Designing a minibinder for a HEAT repeat domain-containing protein

An isoleucine on a target helix, its greasy side chain lying among charged neighbours, is the landmark of this binding site. The target is a HEAT repeat domain-containing protein from Candidatus Micrarchaeota, and the binder has 89 residues. All structures and outcomes here are computed predictions, untested by experiment.

Target sequence: MARYKPKSYATTPCQPGSEFIFKMPDGREVGKARSVADFVRIVKIAPLSSALYHANGEHFSPWLEMMGEKELAEKVRGMRGNDESVRKRIVQAL

Starting binder: QTIEELLKILYDLHEEIEENLDEDAENYDDWEYMYDLTKDSIKDFEEIDSKGSESDFFSSEENSEEKFKEMMESYISNVRSYIEKLKNQ

Computed backbone of the complex, before any changes:
Amino acid sequence: MARYKPKSYATTPCQPGSEFIFKMPDGREVGKARSVADFVRIVKIAPLSSALYHANGEHFSPWLEMMGEKELAEKVRGMRGNDESVRKRIVQAL
Amino acid sequence: QTIEELLKILYDLHEEIEENLDEDAENYDDWEYMYDLTKDSIKDFEEIDSKGSESDFFSSEENSEEKFKEMMESYISNVRSYIEKLKNQ
């Protein structure tokens, strides 16, 4: 519990056009992260179908690596599934 | 439905999760996760609501308030579904 609250994440914005776009499976945008801090906040509240879409597509890890977060990228790689437990594992890894 | 009404639903769900916290339950870790998640989520929804169109959450979308409500409704549905799953374990 406490491990998730005391952490702070980089607020440095990415270059314009390199944001992580949270999408529904149909392609509709539901969130936009310009920094790692934004990403962590949005992954917690995005619709589950969006989180699953991106997790199952392995979209998080390459973006986190581009942002310089190689350890976070490795932690979330391969986290796939079909329910809230996937979001739980991602949130706990972050 | 209004954003205020959706927030009230979220607060009620958060309270329901709290009522199910039982350290002796085999799935206590999942209930605790949901308690912490919904607590943080409510704060984030309140912050997004207070910022309105200035929020980074919705970049170029028209009808951003309606899309925000849709996201809240989807989130509520996901929480309700997971609560039912945990209760049936």

That isoleucine is target I45, and at the start it touches binder F45 in helix 2, F57 in a loop, and M71 and Y75 in helix 3. Elsewhere, binder Y33 rests on target K88 and V91, while acidic binder residues pair with target lysines and arginines. Substitutions always refer to the binder. Each variant is made from, and compared with, the working design, meaning the best so far.

1. After F45→W and N78→K, is the binder predicted to hold the target more or less avidly? Far less avidly, it seems. Binder F45 in helix 2 lies against target I45, and N78 in helix 3 against target L48, but the variant has no reliable placement. Tryptophan may be too bulky, or lysine unwelcome near target R87; the pairing leaves the cause open.

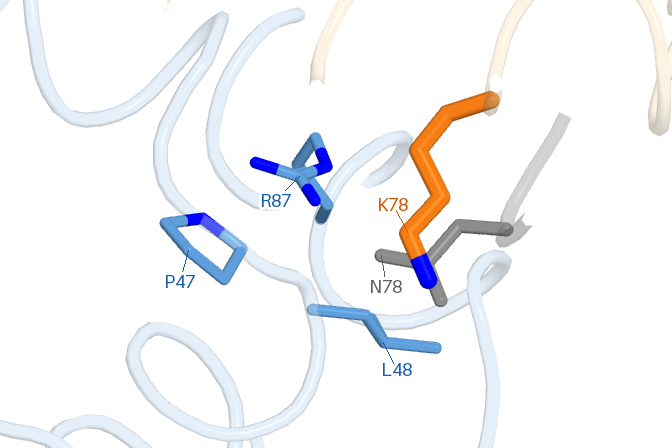
N78→K is shown beside target P47, L48 and R87, with the old side chain in gray, the new one in orange and target residues in blue. Only one of the repeated predictions is pictured each time, with dashes for its possible hydrogen bonds; the text goes by what most predictions agree on, which may be fewer bonds.

2. Would swapping the working design for the E26→D variant improve predicted binding? No, it is a lateral change. This binder loop position makes no lasting contact with the target as either residue, so shortening the side chain while keeping its charge probably disturbs little. The starting binder remains the working design.

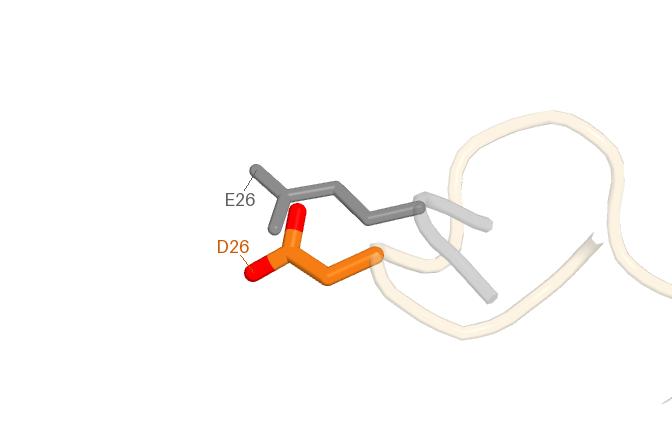
E26→D is shown, with no target residue near enough to draw.

3. In what direction, if any, would L37→P move predicted binding? Sharply downward. Binder L37 in helix 2 leans on target K44, whose long hydrocarbon stem suits a leucine. With proline, the complex cannot be modelled with confidence. Proline offers less reach and cannot donate a backbone hydrogen bond, so it may both spoil the fit and distort the helix.

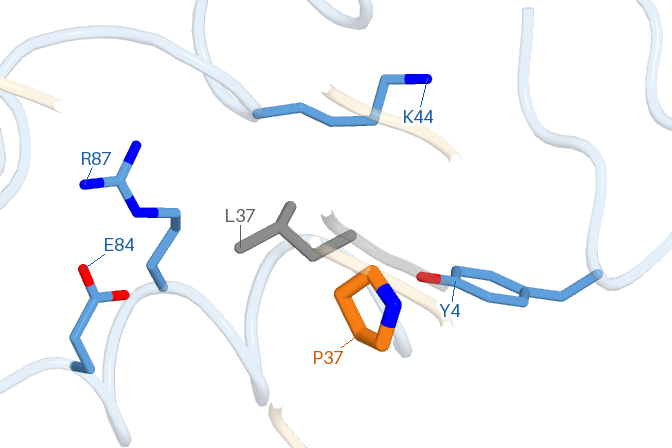
L37→P is shown with target Y4, K44, E84 and R87.

4. Should the variant with I48→K and M71→G bind worse than the working design? Yes, it is predicted to be far worse. Binder I48 in helix 2 only grazes target I45, whereas M71 in helix 3 covers I45 and P47. No dependable binding arrangement emerges afterward. Glycine removes a nonpolar side chain and lysine brings charge near a nonpolar spot, so either could be responsible.

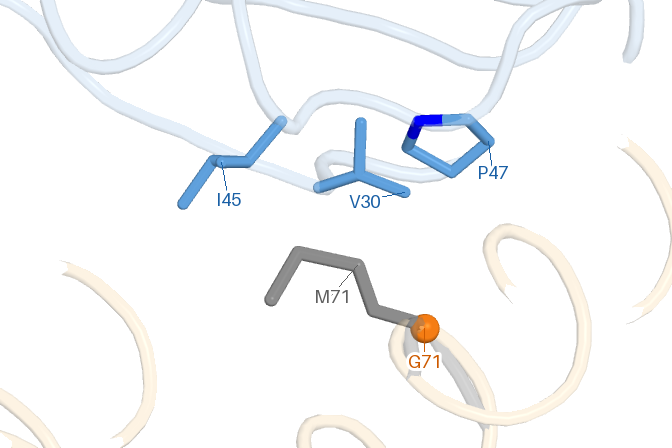
M71→G is shown near target V30, I45 and P47, with the variant laid onto the earlier design's pose.

5. Is predicted binding better after K39→Q, or not? Not better; it is about the same. Neither residue at this helix 2 position engages the target consistently. Binder N78 gains a hydrogen bond to the backbone of target L48 while binder Y33 loses one to target E84, shifts that may offset each other. The substitution is not kept.

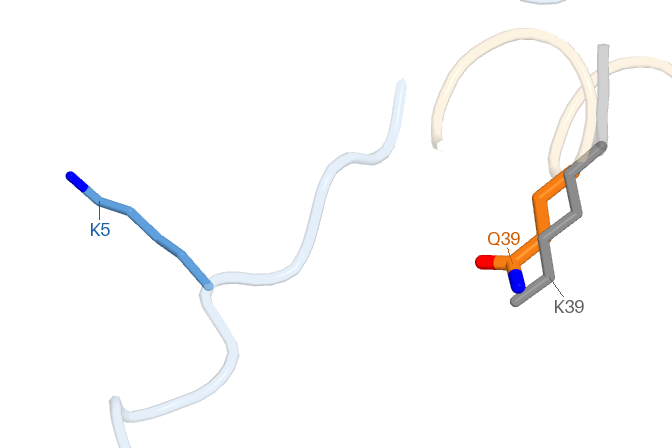
K39→Q is shown with target K5.

6. With D36→Q and E70→R, does the modelled binder grip more or less avidly? Apparently neither. Position 36 in helix 2 has no regular target partner before or after. In helix 3, binder E70's salt bridge with target R28 gives way to neighbouring positive charges, and binder D29 loses its bridge to target K88. These charge pairs seem to matter little, perhaps because water screens them, and the working design stays.

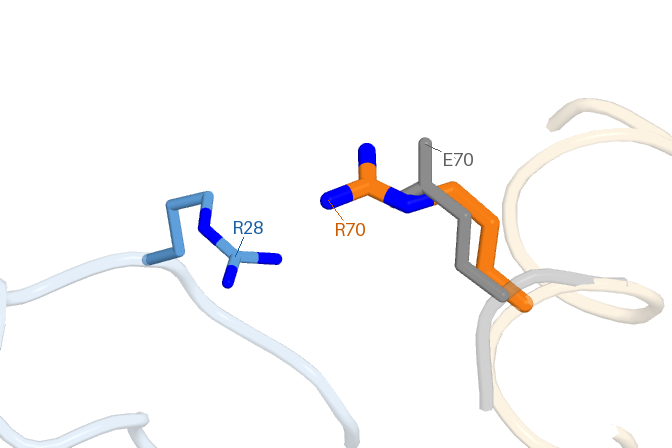
E70→R is shown with target R28.

7. Would adopting D44→Y be expected to give a better binder? No, it is a large setback. Binder D44 in helix 2 sits against target R41, where a short acidic side chain complements the positive charge. The tyrosine variant finds no convincing position on the target. The ring may crowd this spot, and it also gives up the favorable charge.

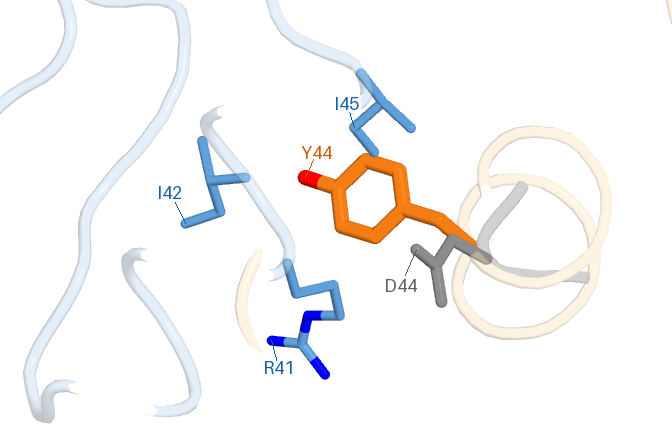
D44→Y is shown near target R41, I42 and I45, with the variant laid onto the earlier design's pose.

8. Which way, if at all, does Y75→D shift computed binding? Downward. The ring of binder Y75 in helix 3 lies on target I45, and with aspartate the placement of the binder becomes uncertain. A small charged group, which prefers water, is probably a poor replacement for a broad ring against isoleucine.

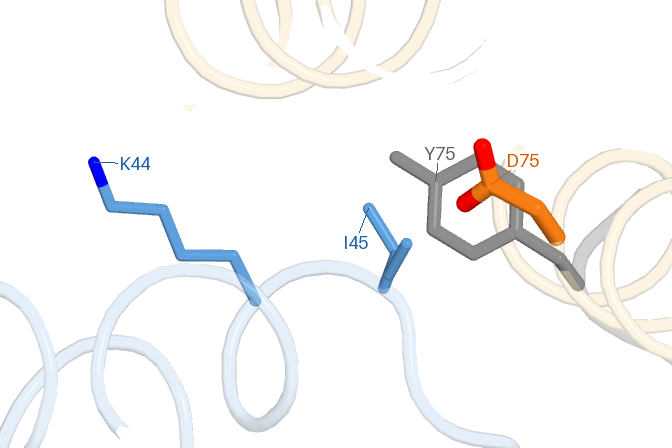
Y75→D is shown with target K44 and I45.

9. In deciding what to keep, should we expect the variant with Y33→N and M34→F to bind worse? Yes, worse than the working design. In helix 2, binder Y33 hydrogen-bonds to target E84 and the backbone of K88, and rests on K88 and V91; M34 just brushes E84. The variant yields no trustworthy complex. Losing the ring is a plausible cause, but the added phenylalanine could also interfere.

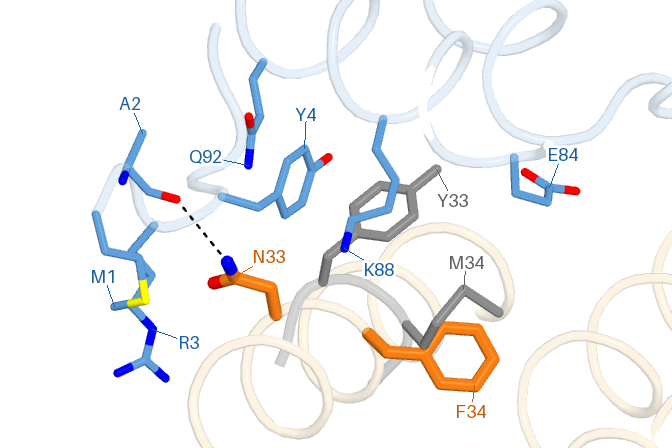
Y33→N and M34→F are shown with nearby target residues, including E84, K88 and Q92.

10. Do Y33→V and S59→R make predicted binding better, or not? They do not; it is worse. Valine lacks the reach and hydroxyl that binder Y33 uses around target E84, K88 and V91. In the binder loop, S59 hydrogen-bonds to target E29 and touches K32, which might repel an arginine. The variant's placement is too uncertain to reveal new contacts, and neither substitution can be singled out.

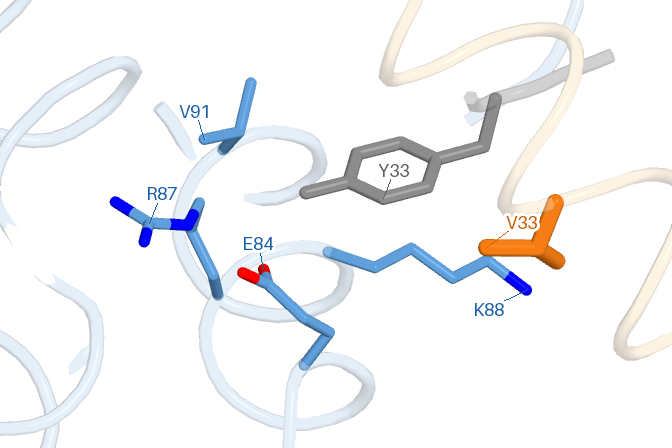
Y33→V is shown with target E84, R87, K88 and V91.

11. After F45→N and F57→Y, is the target expected to be bound more or less avidly? Apparently neither; binding looks unchanged. Binder F45 touches target I45 and loop residue F57 touches I42 and I45, yet neither replacement keeps a consistent contact. Binder N78 gains a hydrogen bond to the backbone of target L48. The contacts do not readily explain why the losses cost so little. The starting binder is still the working design.

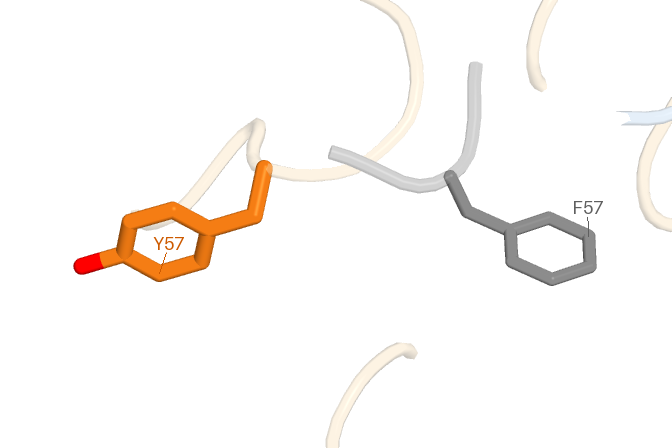
F57→Y is shown with the old binder laid onto the new pose and no target residue near enough to draw.

12. Would trading the working design for the M71→L variant improve modelled binding? Yes, by a large margin. Leucine in helix 3 keeps methionine's contacts with target I45 and P47 and also reaches A46. Binder N78 gains a hydrogen bond to target E84 as well. The branched, less flexible side chain probably fits this nonpolar patch more snugly. This variant becomes the working design.

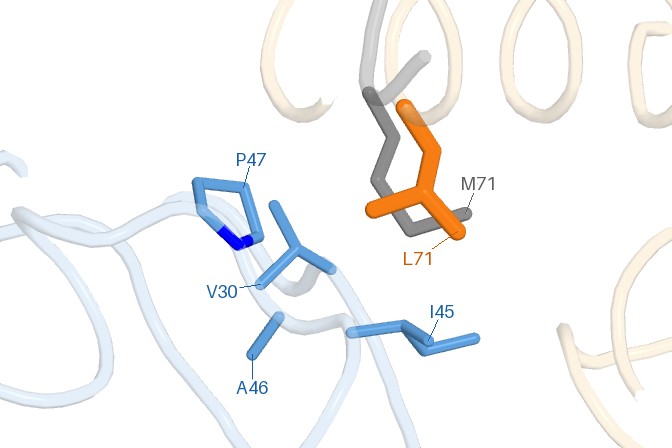
M71→L is shown with target V30, I45, A46 and P47.

13. In what direction, if any, do Y33→W and S41→A take predicted binding? Steeply downward. Tryptophan lies on target R87 and K88, giving up tyrosine's contact with V91 and its hydrogen bonds to E84 and the K88 backbone. Binder N78 also loses its bond to E84. Position 41 in helix 2 goes from skimming target K44 and I45 to skimming only I45. The larger ring looks the likelier cause, though it is not tested alone.

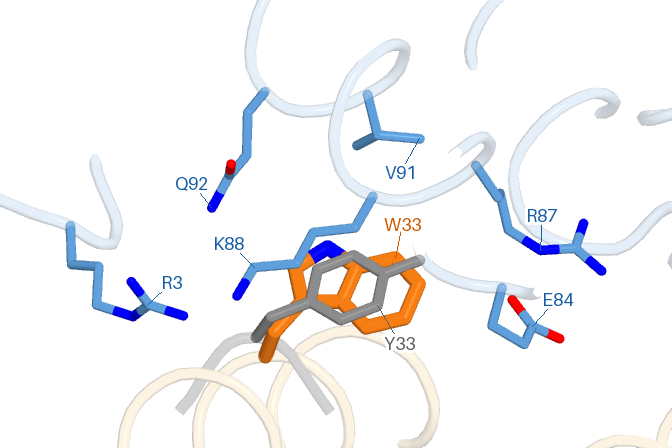
Y33→W is shown with nearby target residues, including E84, R87, K88 and V91.

14. Is the L37→Y variant expected to bind worse than the working design? Yes, far worse. Tyrosine keeps leucine's contact with target K44, reaches R87, and hydrogen-bonds to both R87 and the K44 backbone. However, binder Y33, a helical turn away, loses its hold on target E84 and its bond to the K88 backbone. The new ring seems to make its contacts at its neighbour's expense.

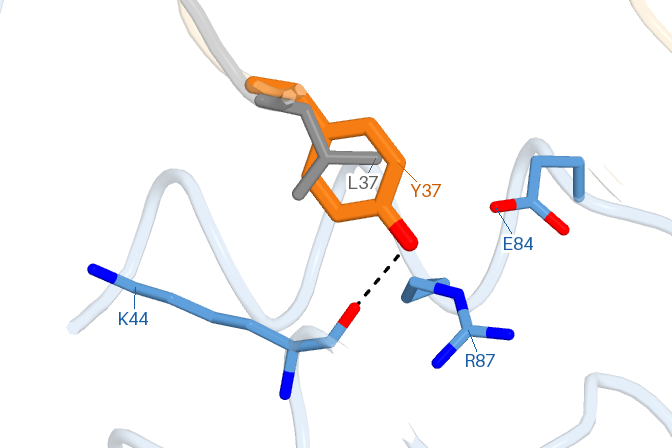
L37→Y is shown with target K44, E84 and R87.

15. Is computed binding better after Y35→F and Y82→L, or not? Better, yes. Position 35 in helix 2 has no persistent target contact either way, and position 82 in helix 3 touches target E84 as both tyrosine and leucine. Binder Y33 loses its bond to the target K88 backbone, L71 leaves target A46, and N78 leaves target L48. The contacts do not account for the gain, and neither substitution can claim it alone. Both enter the working design.

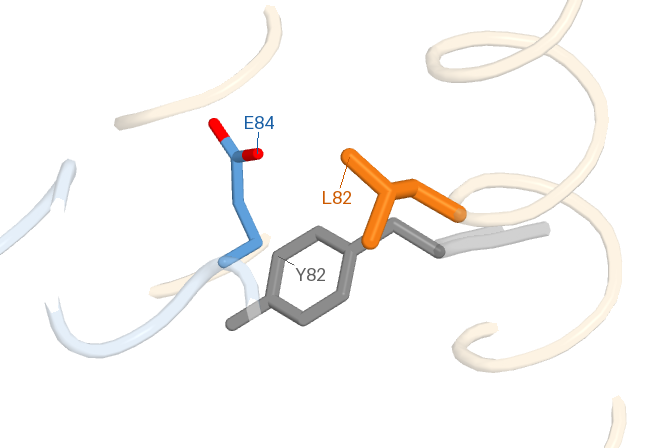
Y82→L is shown with target E84.

16. After S53→E, does the binder attach more or less avidly in the prediction? Neither, it appears. Serine and glutamate alike lack a stable target contact at this loop position. Nearby, binder D56 loses its salt bridge with target R34, suggesting that the pair contributes little. The substitution is not carried forward.

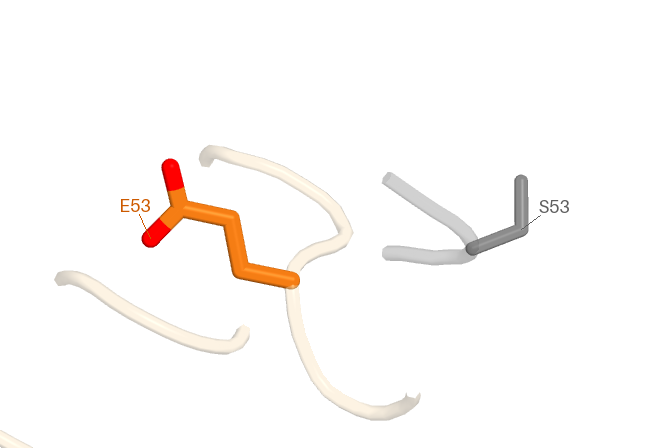
S53→E is shown with the old binder laid onto the new pose and no target residue near enough to draw.

17. Would switching to a variant with both S53→E and D56→K improve predicted binding? No, it is a sideways step. E53 again finds no regular partner. Binder D56 touches target R34 and forms a salt bridge, whereas K56 hydrogen-bonds to R34 through its own backbone, which needs no particular charge. Binder Y33 also slips off target V91. This loop position seems to tolerate charge reversal, and the working design stands.

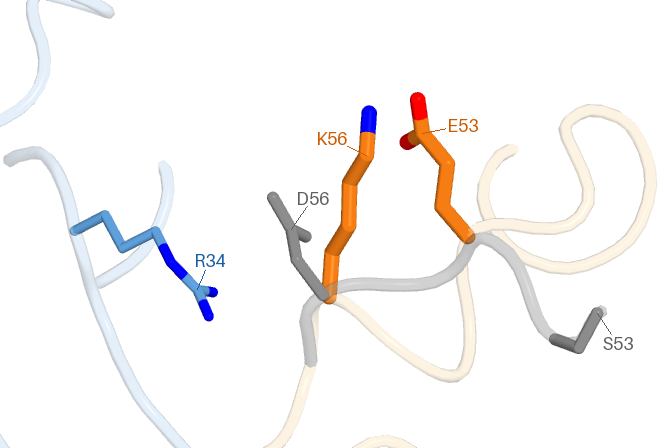
D56→K and S53→E are shown with target R34.

18. Where, if anywhere, would F45→Y move expected binding? Far downward. Both rings lie on target I45. Binder F57 loses contact with target G31, while binder S74 and N78 gain contacts with target P47 and L48. The added hydroxyl may nudge the binder out of position, though the contacts do not explain so large a drop. Since asparagine is tolerated alongside F57→Y, excess size seems a likelier problem than polarity alone.

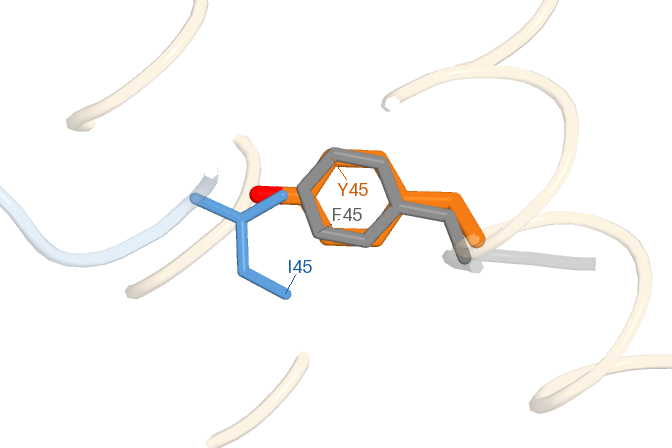
F45→Y is shown with target I45.

19. Should we expect the E70→Q variant to bind worse than the working design? No, about the same. Glutamine keeps glutamate's shape without its charge, so the salt bridge from helix 3 to target R28 disappears and nothing lasting replaces it. As with the earlier arginine, this pairing seems dispensable. The substitution is not kept.

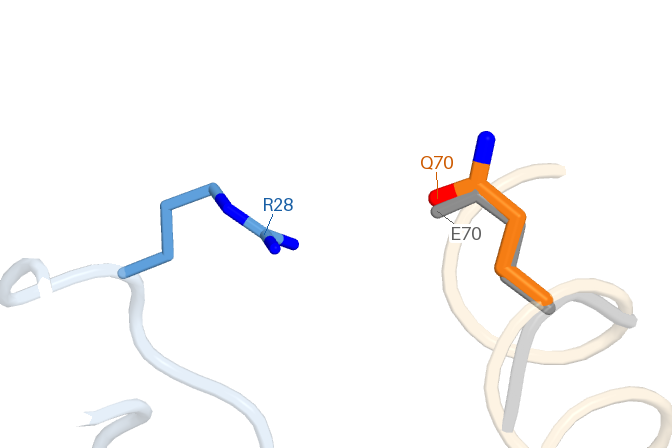
E70→Q is shown with target R28.

The best design overall is variant 15, carrying Y35→F, M71→L and Y82→L. It is predicted to bind far better than the starting binder, and its interface is modelled with confidence.

Final binder: QTIEELLKILYDLHEEIEENLDEDAENYDDWEYMFDLTKDSIKDFEEIDSKGSESDFFSSEENSEEKFKELMESYISNVRSLIEKLKNQ

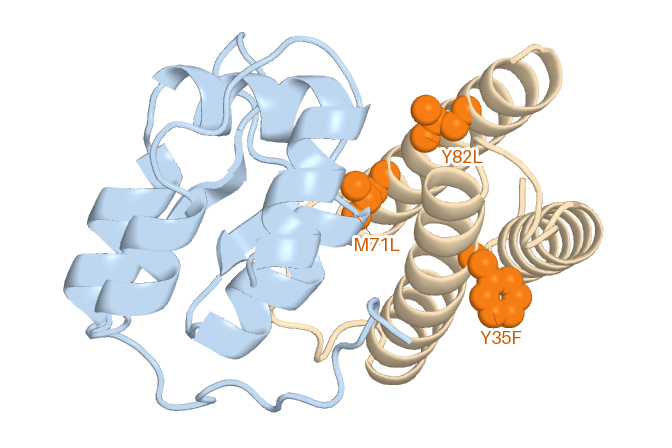
The whole final complex is shown with the target in pale blue, the binder in pale orange and the side chains that differ from the start as orange spheres.

The predictions favor well-fitted nonpolar cover over target I45 and P47. Leucine at binder position 71 gives the clearest gain, and tyrosine at 75 does better than aspartate. Binder F45 and F57 complete this patch, although replacing them together with asparagine and tyrosine is tolerated in the starting binder.

Along helix 2, the predictions favor tyrosine at 33, resting on target K88 and V91 and hydrogen-bonding to E84, though every alternative comes with a second substitution. They also favor leucine at 37 against target K44 and aspartate at 44 beside target R41. F35 and L82 are favored as a pair.

The salt bridges from binder positions 56 and 70 appear optional, and the substitutions tried at 26, 39 and 53 change little. What the predictions discourage is proline at 37, charge in place of the ring at 75, and added bulk at 37, 44 or 45, where tyrosine costs heavily even when it makes new contacts.